# Substitutions in a minibinder against an ARC6 IMS domain

The surface that the binder covered was mostly β-strand, with aromatic and aliphatic side chains interspersed with charged ones. It belonged to an ARC6 IMS domain-containing protein from flowering plants (Mesangiospermae). The 90-residue binder laid helices across this surface and paired a short strand with it.

Target sequence: MLKVWTDRAAEIERHGWFWEYTLSDVTIDSITVSMDGRRATVEATIEEVGQLTDVTDPKNNDSYDRKYTARYEMSYSRSGGWRITEGAVLRS

Starting binder sequence: SKRELIERIAQILGRYNANEINNGSKEASDALRLALGILAFLIQFAIFARNGGFEEEEDEEYRFSFDEDLEKYFSEEALERIVAFLERNQ

Modelled complex:
Amino acid sequence: MLKVWTDRAAEIERHGWFWEYTLSDVTIDSITVSMDGRRATVEATIEEVGQLTDVTDPKNNDSYDRKYTARYEMSYSRSGGWRITEGAVLRS
Amino acid sequence: SKRELIERIAQILGRYNANEINNGSKEASDALRLALGILAFLIQFAIFARNGGFEEEEDEEYRFSFDEDLEKYFSEEALERIVAFLERNQ
């Protein structure tokens, strides 16, 4: 199991909320590199659990457990190397 | 600034070249999985922010523009925390 973090990365905007995220599994399904070597597409199957806690109103607490395919686009430049540019959640 | 933080995140997440990953480097593959997990978190947060909660099920494909959606849905403080986490785990 690859664990990314369980901290409140984005909760500052939401006063009294925090989000716990657990990456249960990532399987890299394919990597395709363009002929010029400057773009790449990665498809992966993601399994994750998210938990939201609202400390001011626990009725708003929520959670999810999802498994899905995602596609990530990357581009390469000589000055900066590879960079993530886009992503997509694909329905399976 | 947000733009600088977003650029730093994109570079850390993309630092592994695709050819090294295609050649089966275990270390590059593990690092790519970490980057994909962080990207998955960013996407799910953007969906949550758009909808005001966790969606049960949607029929449509969700597209995530790294620069636009991070600028729109994340505070500078949140981005600073992400950068600190990534730099600690390099």

All structures and effects on binding described here were computed, and none was measured. Each variant was built on, and compared with, the working design, meaning the best one so far. Substitutions always refer to the binder.

## L32Y/F48K

In the binder's second helix, Leu32 rested on target Ile28, and Phe48 on target Trp17, Trp19 and Leu52. With L32Y/F48K, the predicted result was a far looser binder than the working design. No reliable complex emerged. Lysine probably suited the aromatic patch poorly, although the tyrosine may have contributed.

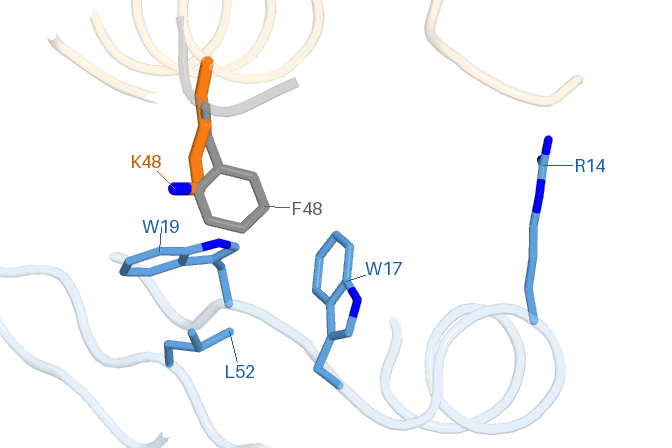
F48K beside target Trp17, Trp19 and Leu52, with the old side chain gray, the new one orange and target residues blue. Here and below, any dashes link polar atoms that lie close in one sampled model; the text goes by what most predictions agree on, which may be fewer bonds.

## L13M/F45Y/F54L/R63Y

Binder Leu13 had no steady contact, Phe45 touched target Trp19, and Arg63 formed a salt bridge with target Glu86. The binder's loop residue Phe54 lay against target Trp19, Leu52, Asp62, Ser63 and Tyr64. The variant showed poorer predicted binding. Its placement was uncertain, but reduced aromatic packing and a lost salt bridge were plausible causes.

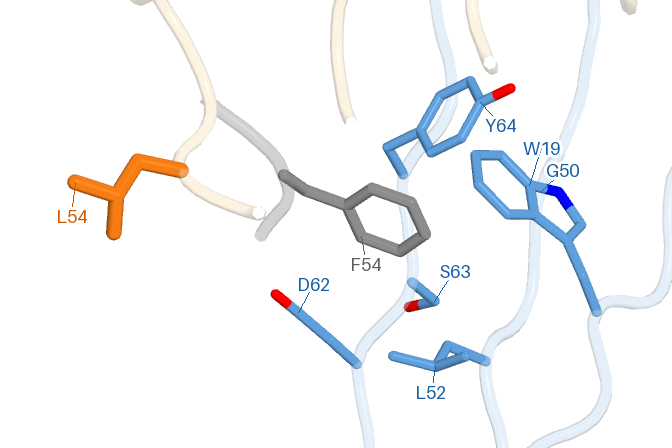
F54L, overlaid on the earlier pose, near target Trp19, Leu52 and Tyr64.

## S29A/A49I

The binder's loop residue Ser29 grazed target Ile28, while helical Ala49 had no steady partner. According to the prediction, S29A/A49I made the binder about equally good at holding the target. Neither position gained contacts, which may explain why, though binder Glu61 now reached target Ala88. The pair was not kept.

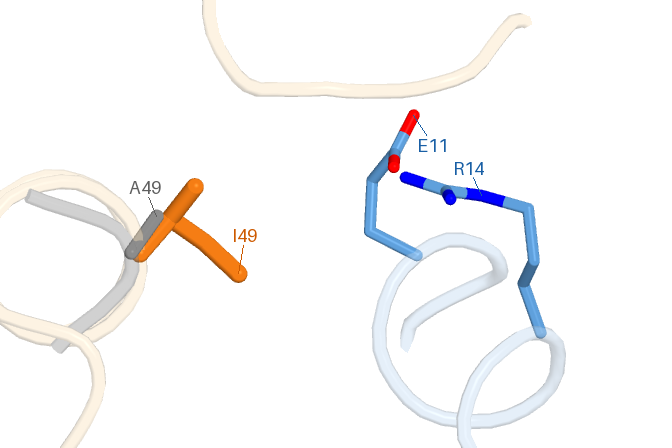
A49I with target Glu11 and Arg14.

## R63S/F64T/S75R/F85Y

On the binder's strand, Arg63 paired with target Glu86, and Phe64 packed and shared backbone hydrogen bonding with target Gly87. Binder Ser75 had no steady contact, and Phe85 touched target Trp5. The variant was expected to bind much less tightly than the working design. It could not be placed reliably. Glycine leaves room for a neighboring ring, which threonine may have failed to fill.

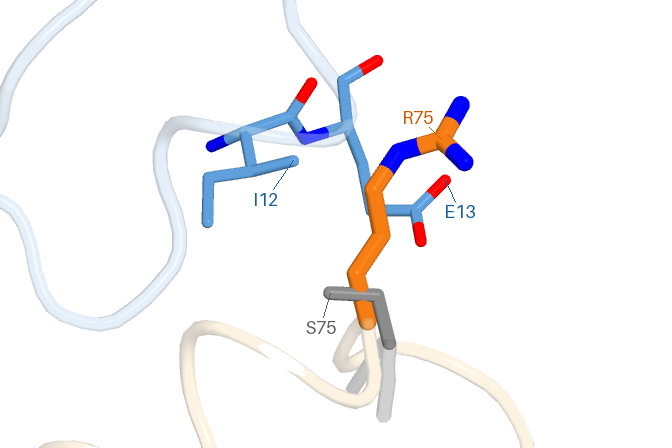
S75R, overlaid on the earlier pose, near target Ile12 and Glu13.

## Q11I/D67F

Binder Gln11, in the first helix, brushed target Trp82, and Asp67, in the third, formed a salt bridge with target Arg83. The prediction flagged Q11I/D67F as probably far looser than the working design. No dependable pose was found. Losing the charge opposite the arginine was one likely cost.

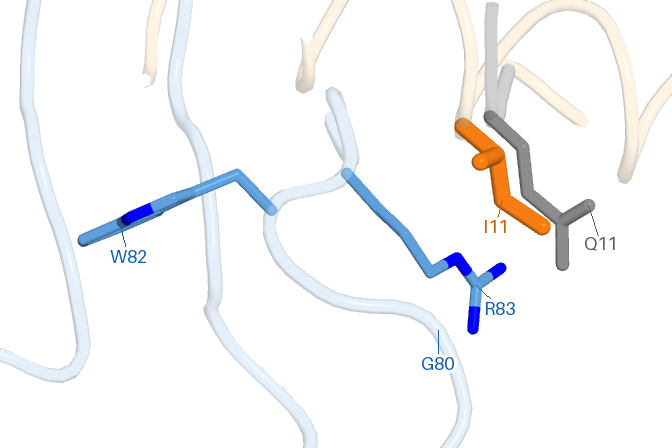
Q11I with target Gly80, Trp82 and Arg83.

## N22Y/D30K/E56F/I82L

Binder Asn22 sat against target Ile31, and Glu56 skimmed target Arg66. The binder's Asp30 and Ile82 had no steady partners. Here the modelled result was a looser binder than the working design. With no trustworthy pose, the contacts did not explain the loss.

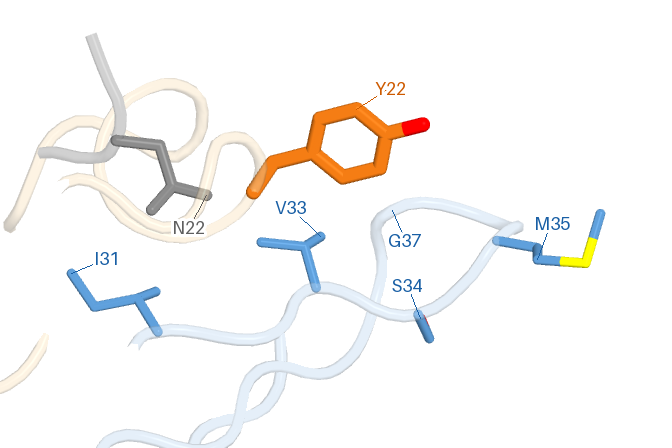
N22Y, overlaid on the earlier pose, near target Ile31 and Val33.

## Q11S/L36K

Binder Gln11 lightly touched target Trp82, while Leu36, in the second helix, nestled among target Val26, Val42 and Tyr72. The Q11S/L36K variant showed much poorer predicted binding. Its position on the target was unresolved. Burying a charge among nonpolar residues is costly, which made lysine the likelier cause, though both variants that replaced Gln11 fared badly.

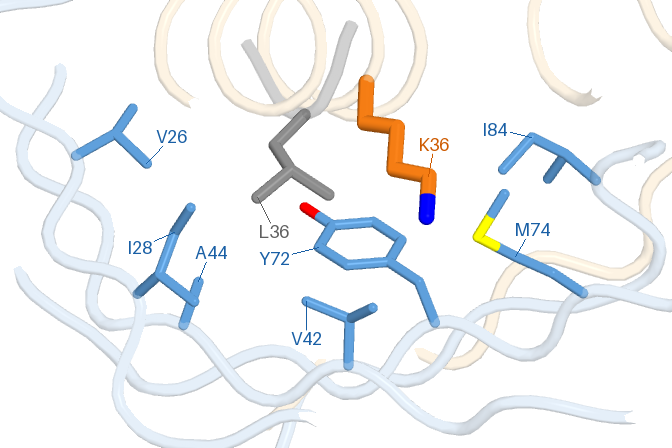
L36K, overlaid on the earlier pose, among target Val26, Val42 and Tyr72.

## E20L/E55P

Binder Glu20, in the first helix, had no steady contact, and the loop backbone at Glu55 hydrogen-bonded to target Arg66. According to the prediction, E20L/E55P made the binder better at holding the target. Leu20 still lacked a steady partner and Pro55 only grazed that arginine, so contacts did not explain the gain. Proline may have stiffened the loop. Both substitutions entered the working design.

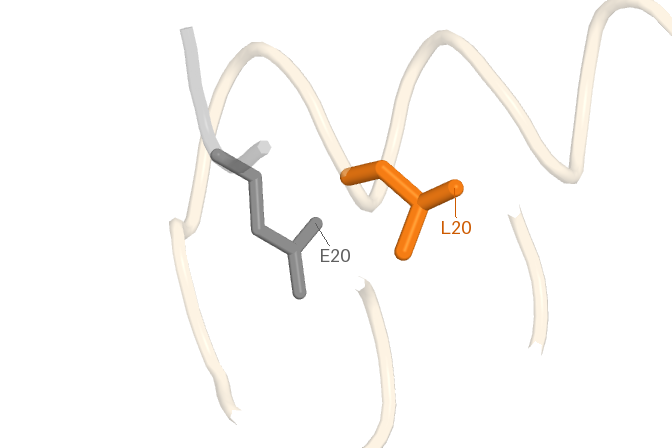
E20L, with the old binder overlaid on the new pose and no target residue near enough to draw.

## F41L/F66S

Binder Phe41, in the second helix, lay on target Trp5 and Tyr21. In the third, Phe66 covered target Ile84 and Thr85 and hydrogen-bonded to the latter, backbone to backbone. The variant was expected to bind far less tightly than the working design. No convincing complex formed, perhaps because the smaller side chains left both patches underfilled.

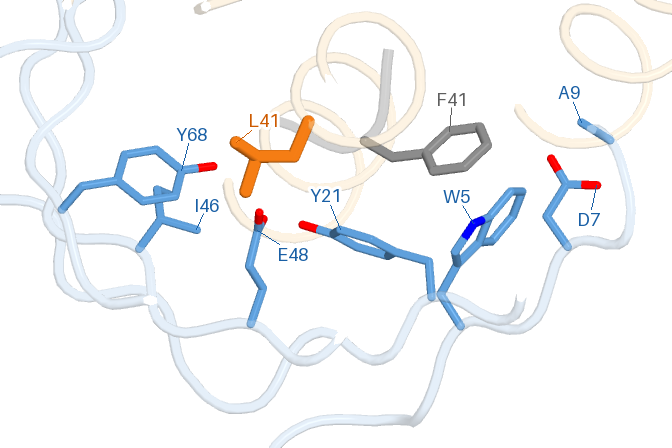
F41L, overlaid on the earlier pose, near target Trp5 and Tyr21.

## F45W/E61P

Binder Phe45 contacted target Ala9 and Trp19, and Glu61, just before the binder's strand, touched target Leu90. The prediction flagged F45W/E61P as probably much looser than the working design. The pose was unreliable. Tryptophan may have crowded the site, or proline distorted the entry to the strand.

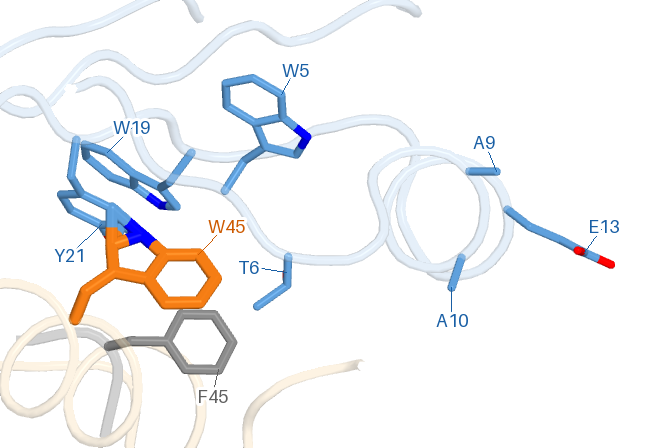
F45W with target Ala9, Trp19 and Tyr21.

## A28L/E58D

Neither Ala28 nor Glu58, both in binder loops, had a steady contact. With A28L/E58D, the computed result was a tighter binder than the working design. Leu28 now reached target Val26 and Ile28, Asp58 brushed target Val89, and binder Ile21 gained target Met74. The added nonpolar packing seemed the likelier explanation. Both substitutions were carried forward.

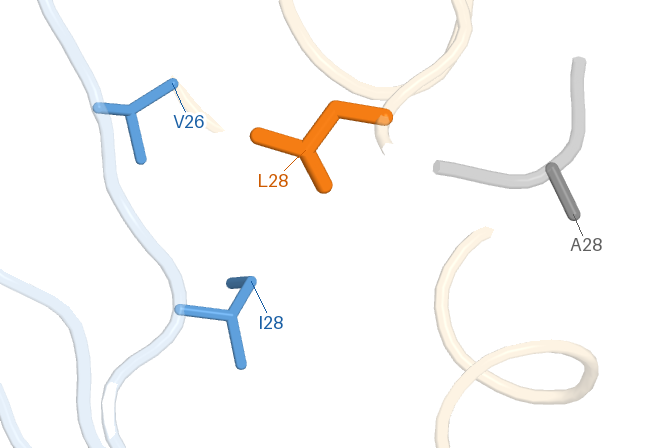
A28L beside target Val26 and Ile28, with the old binder overlaid on the new pose.

## F66K/F74L

Binder Phe66 still covered target Ile84 and Thr85, while Phe74, in a loop, had no steady partner. The F66K/F74L variant showed far poorer predicted binding. It had no dependable pose. Like serine earlier, lysine could still offer backbone hydrogen bonds, suggesting that the ring mattered, though neither substitution was tested alone.

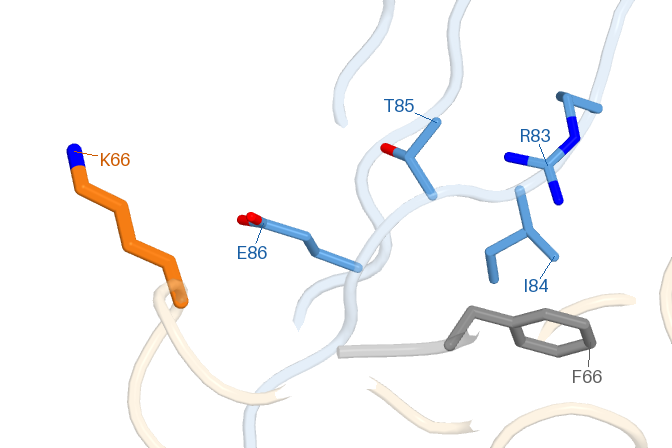
F66K, overlaid on the earlier pose, near target Ile84 and Thr85.

## R15L/L20G/R33M/D59Q

Binder Arg15 grazed target Trp82, and Leu20 by now packed against target Ile28 and Ile31. Binder Arg33 touched target Val26 and formed a salt bridge with target Asp25, as binder Asp59 did with target Arg91. According to the prediction, these substitutions made the binder worse at holding the target.

Leu15 remained marginal, Gly20 only brushed target Ile31, Met33 made glancing contacts, and Gln59 rested on target Val89. The lost leucine packing and salt bridges probably outweighed gains elsewhere, and glycine may also have weakened the helix.

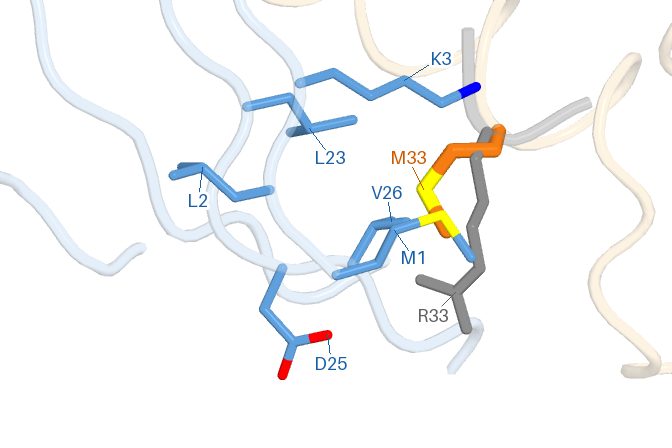
R33M with target Leu23, Asp25 and Val26.

## I21E/R63N

Binder Ile21, in the first helix, lay against target Ala40, Met74 and Trp82, while Arg63 now only skimmed target Gly87 and Ala88. The variant was expected to bind much less tightly than the working design. Asn63 kept those light contacts, but Glu21 merely grazed target Trp82, and the helix lost contacts with target Ile28, Arg83 and Ile84. A charge at this nonpolar site had probably shifted it.

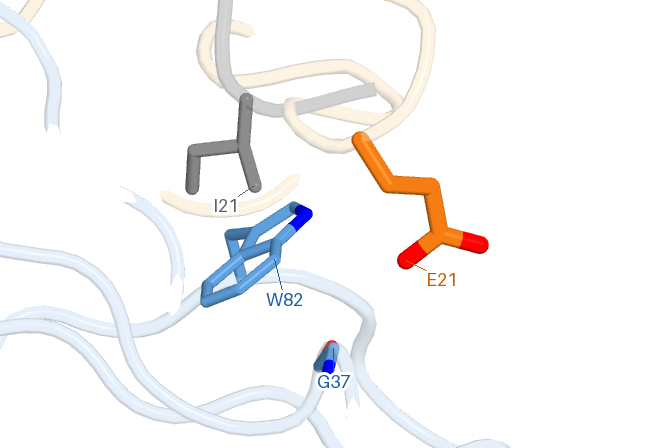
I21E near target Gly37 and Trp82, with the old binder overlaid on the new pose.

## Q44N/Y73P

Binder Gln44 packed against target Glu48 and Tyr68 and hydrogen-bonded to the tyrosine. Tyr73, in the binder's third helix, had no steady contact. The prediction flagged Q44N/Y73P as probably looser than the working design. Yet Asn44 touched target Trp19 and hydrogen-bonded to target Glu48, Arg66 and Tyr68, while Pro73 grazed target Ala9 and Glu11. These contacts did not explain the decline, but proline may have disturbed its helix.

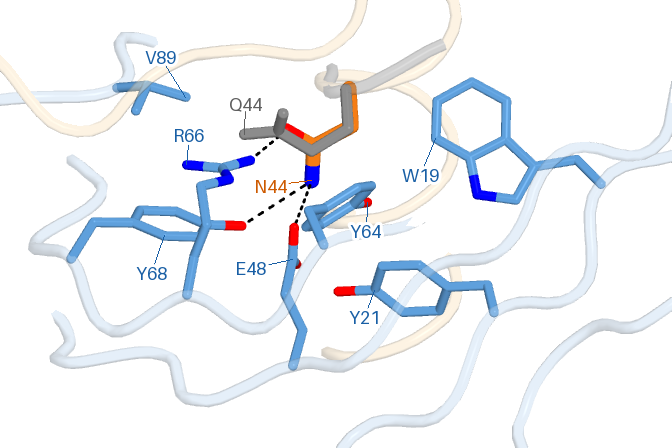
Q44N with target Trp19, Glu48, Arg66 and Tyr68.

## L28E/Y62F

Binder Leu28 rested on target Val26 and Ile28, and the backbone of binder Tyr62 paired with target Val89. With L28E/Y62F, the predicted result was a far looser binder than the working design. No reliable pose remained. Phenylalanine could have preserved the backbone pairing, so glutamate on a nonpolar patch was the stronger suspect.

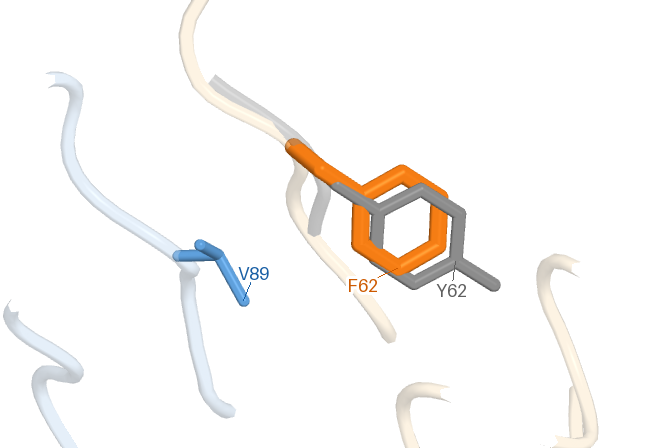
Y62F beside target Val89.

## I21V/A40S/D59E/A78E

Binder Ile21 contacted target Ala40, Met74 and Trp82, while the binder's own Ala40 lightly touched target Tyr21, Ile46, Glu48, Tyr68 and Tyr72. Binder Asp59 paired with target Arg91, and Ala78, in the fourth helix, lay on target Ala10. The variant showed better predicted binding.

Val21 settled against target Ile31 and Val33, and Ser40 hydrogen-bonded to target Tyr21, Glu48 and Tyr68. Glu78 formed a salt bridge with target Arg14, while Glu59 had no steady contact. Binder Phe41 and Phe45 also gained packing. The small hydroxyl probably suited its polar pocket, though no substitution could be credited alone. All four were kept.

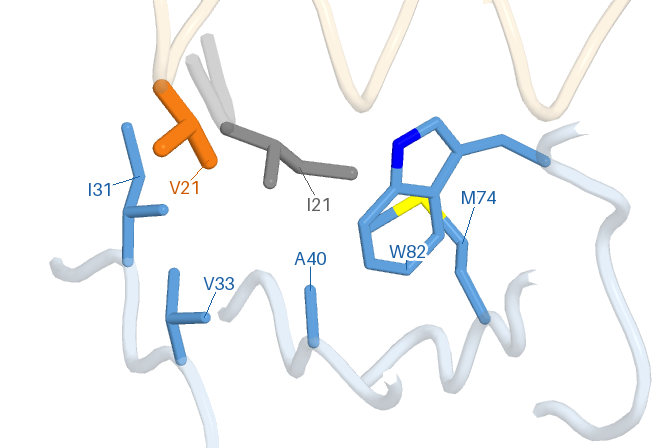
I21V with target Ile31, Val33, Met74 and Trp82.

## The final design

The best design combined E20L/E55P, A28L/E58D and I21V/A40S/D59E/A78E. It was predicted to bind far better than the starting binder, with a confidently modelled interface.

Final binder sequence: SKRELIERIAQILGRYNANLVNNGSKELSDALRLALGILSFLIQFAIFARNGGFPEEDEEEYRFSFDEDLEKYFSEEELERIVAFLERNQ

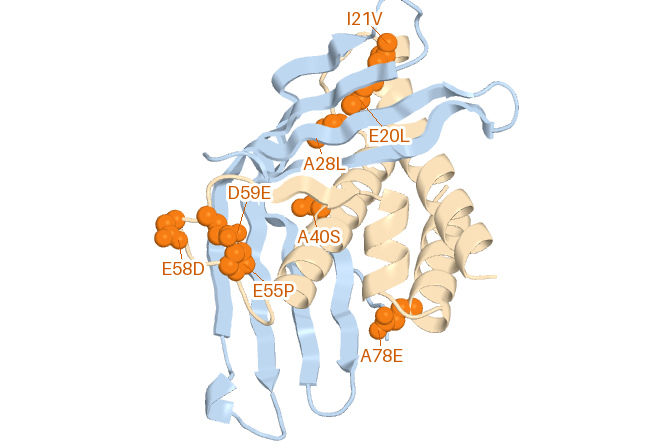
The final complex, with the target pale blue, the binder pale orange and side chains that differ from the start as orange spheres.

## What this target wanted from a binder

Because substitutions came in groups, these preferences were inferred. The predictions favored phenylalanine at binder positions 41, 45, 48 and 54, around target Trp19, and at 64 and 66, along target Ile84 to Gly87. They favored aliphatic side chains at binder positions 20, 21, 28 and 36, over the patch including target Val26, Ile28 and Ile31. Backbone pairing by binder residues 62, 64 and 66 persisted from start to finish.

Polar groups were favored where they had partners: binder Ser40 and Gln44 at target Glu48 and Tyr68, binder Glu7 and Asp67 at target Arg83, and binder Glu78 at target Arg14. The predictions argued against charges at binder positions 21, 28, 36, 48 and 66, and against resizing the interface phenylalanines. Proline was accepted at loop position 55, but appeared in weaker variants beside the binder's strand and within its third helix.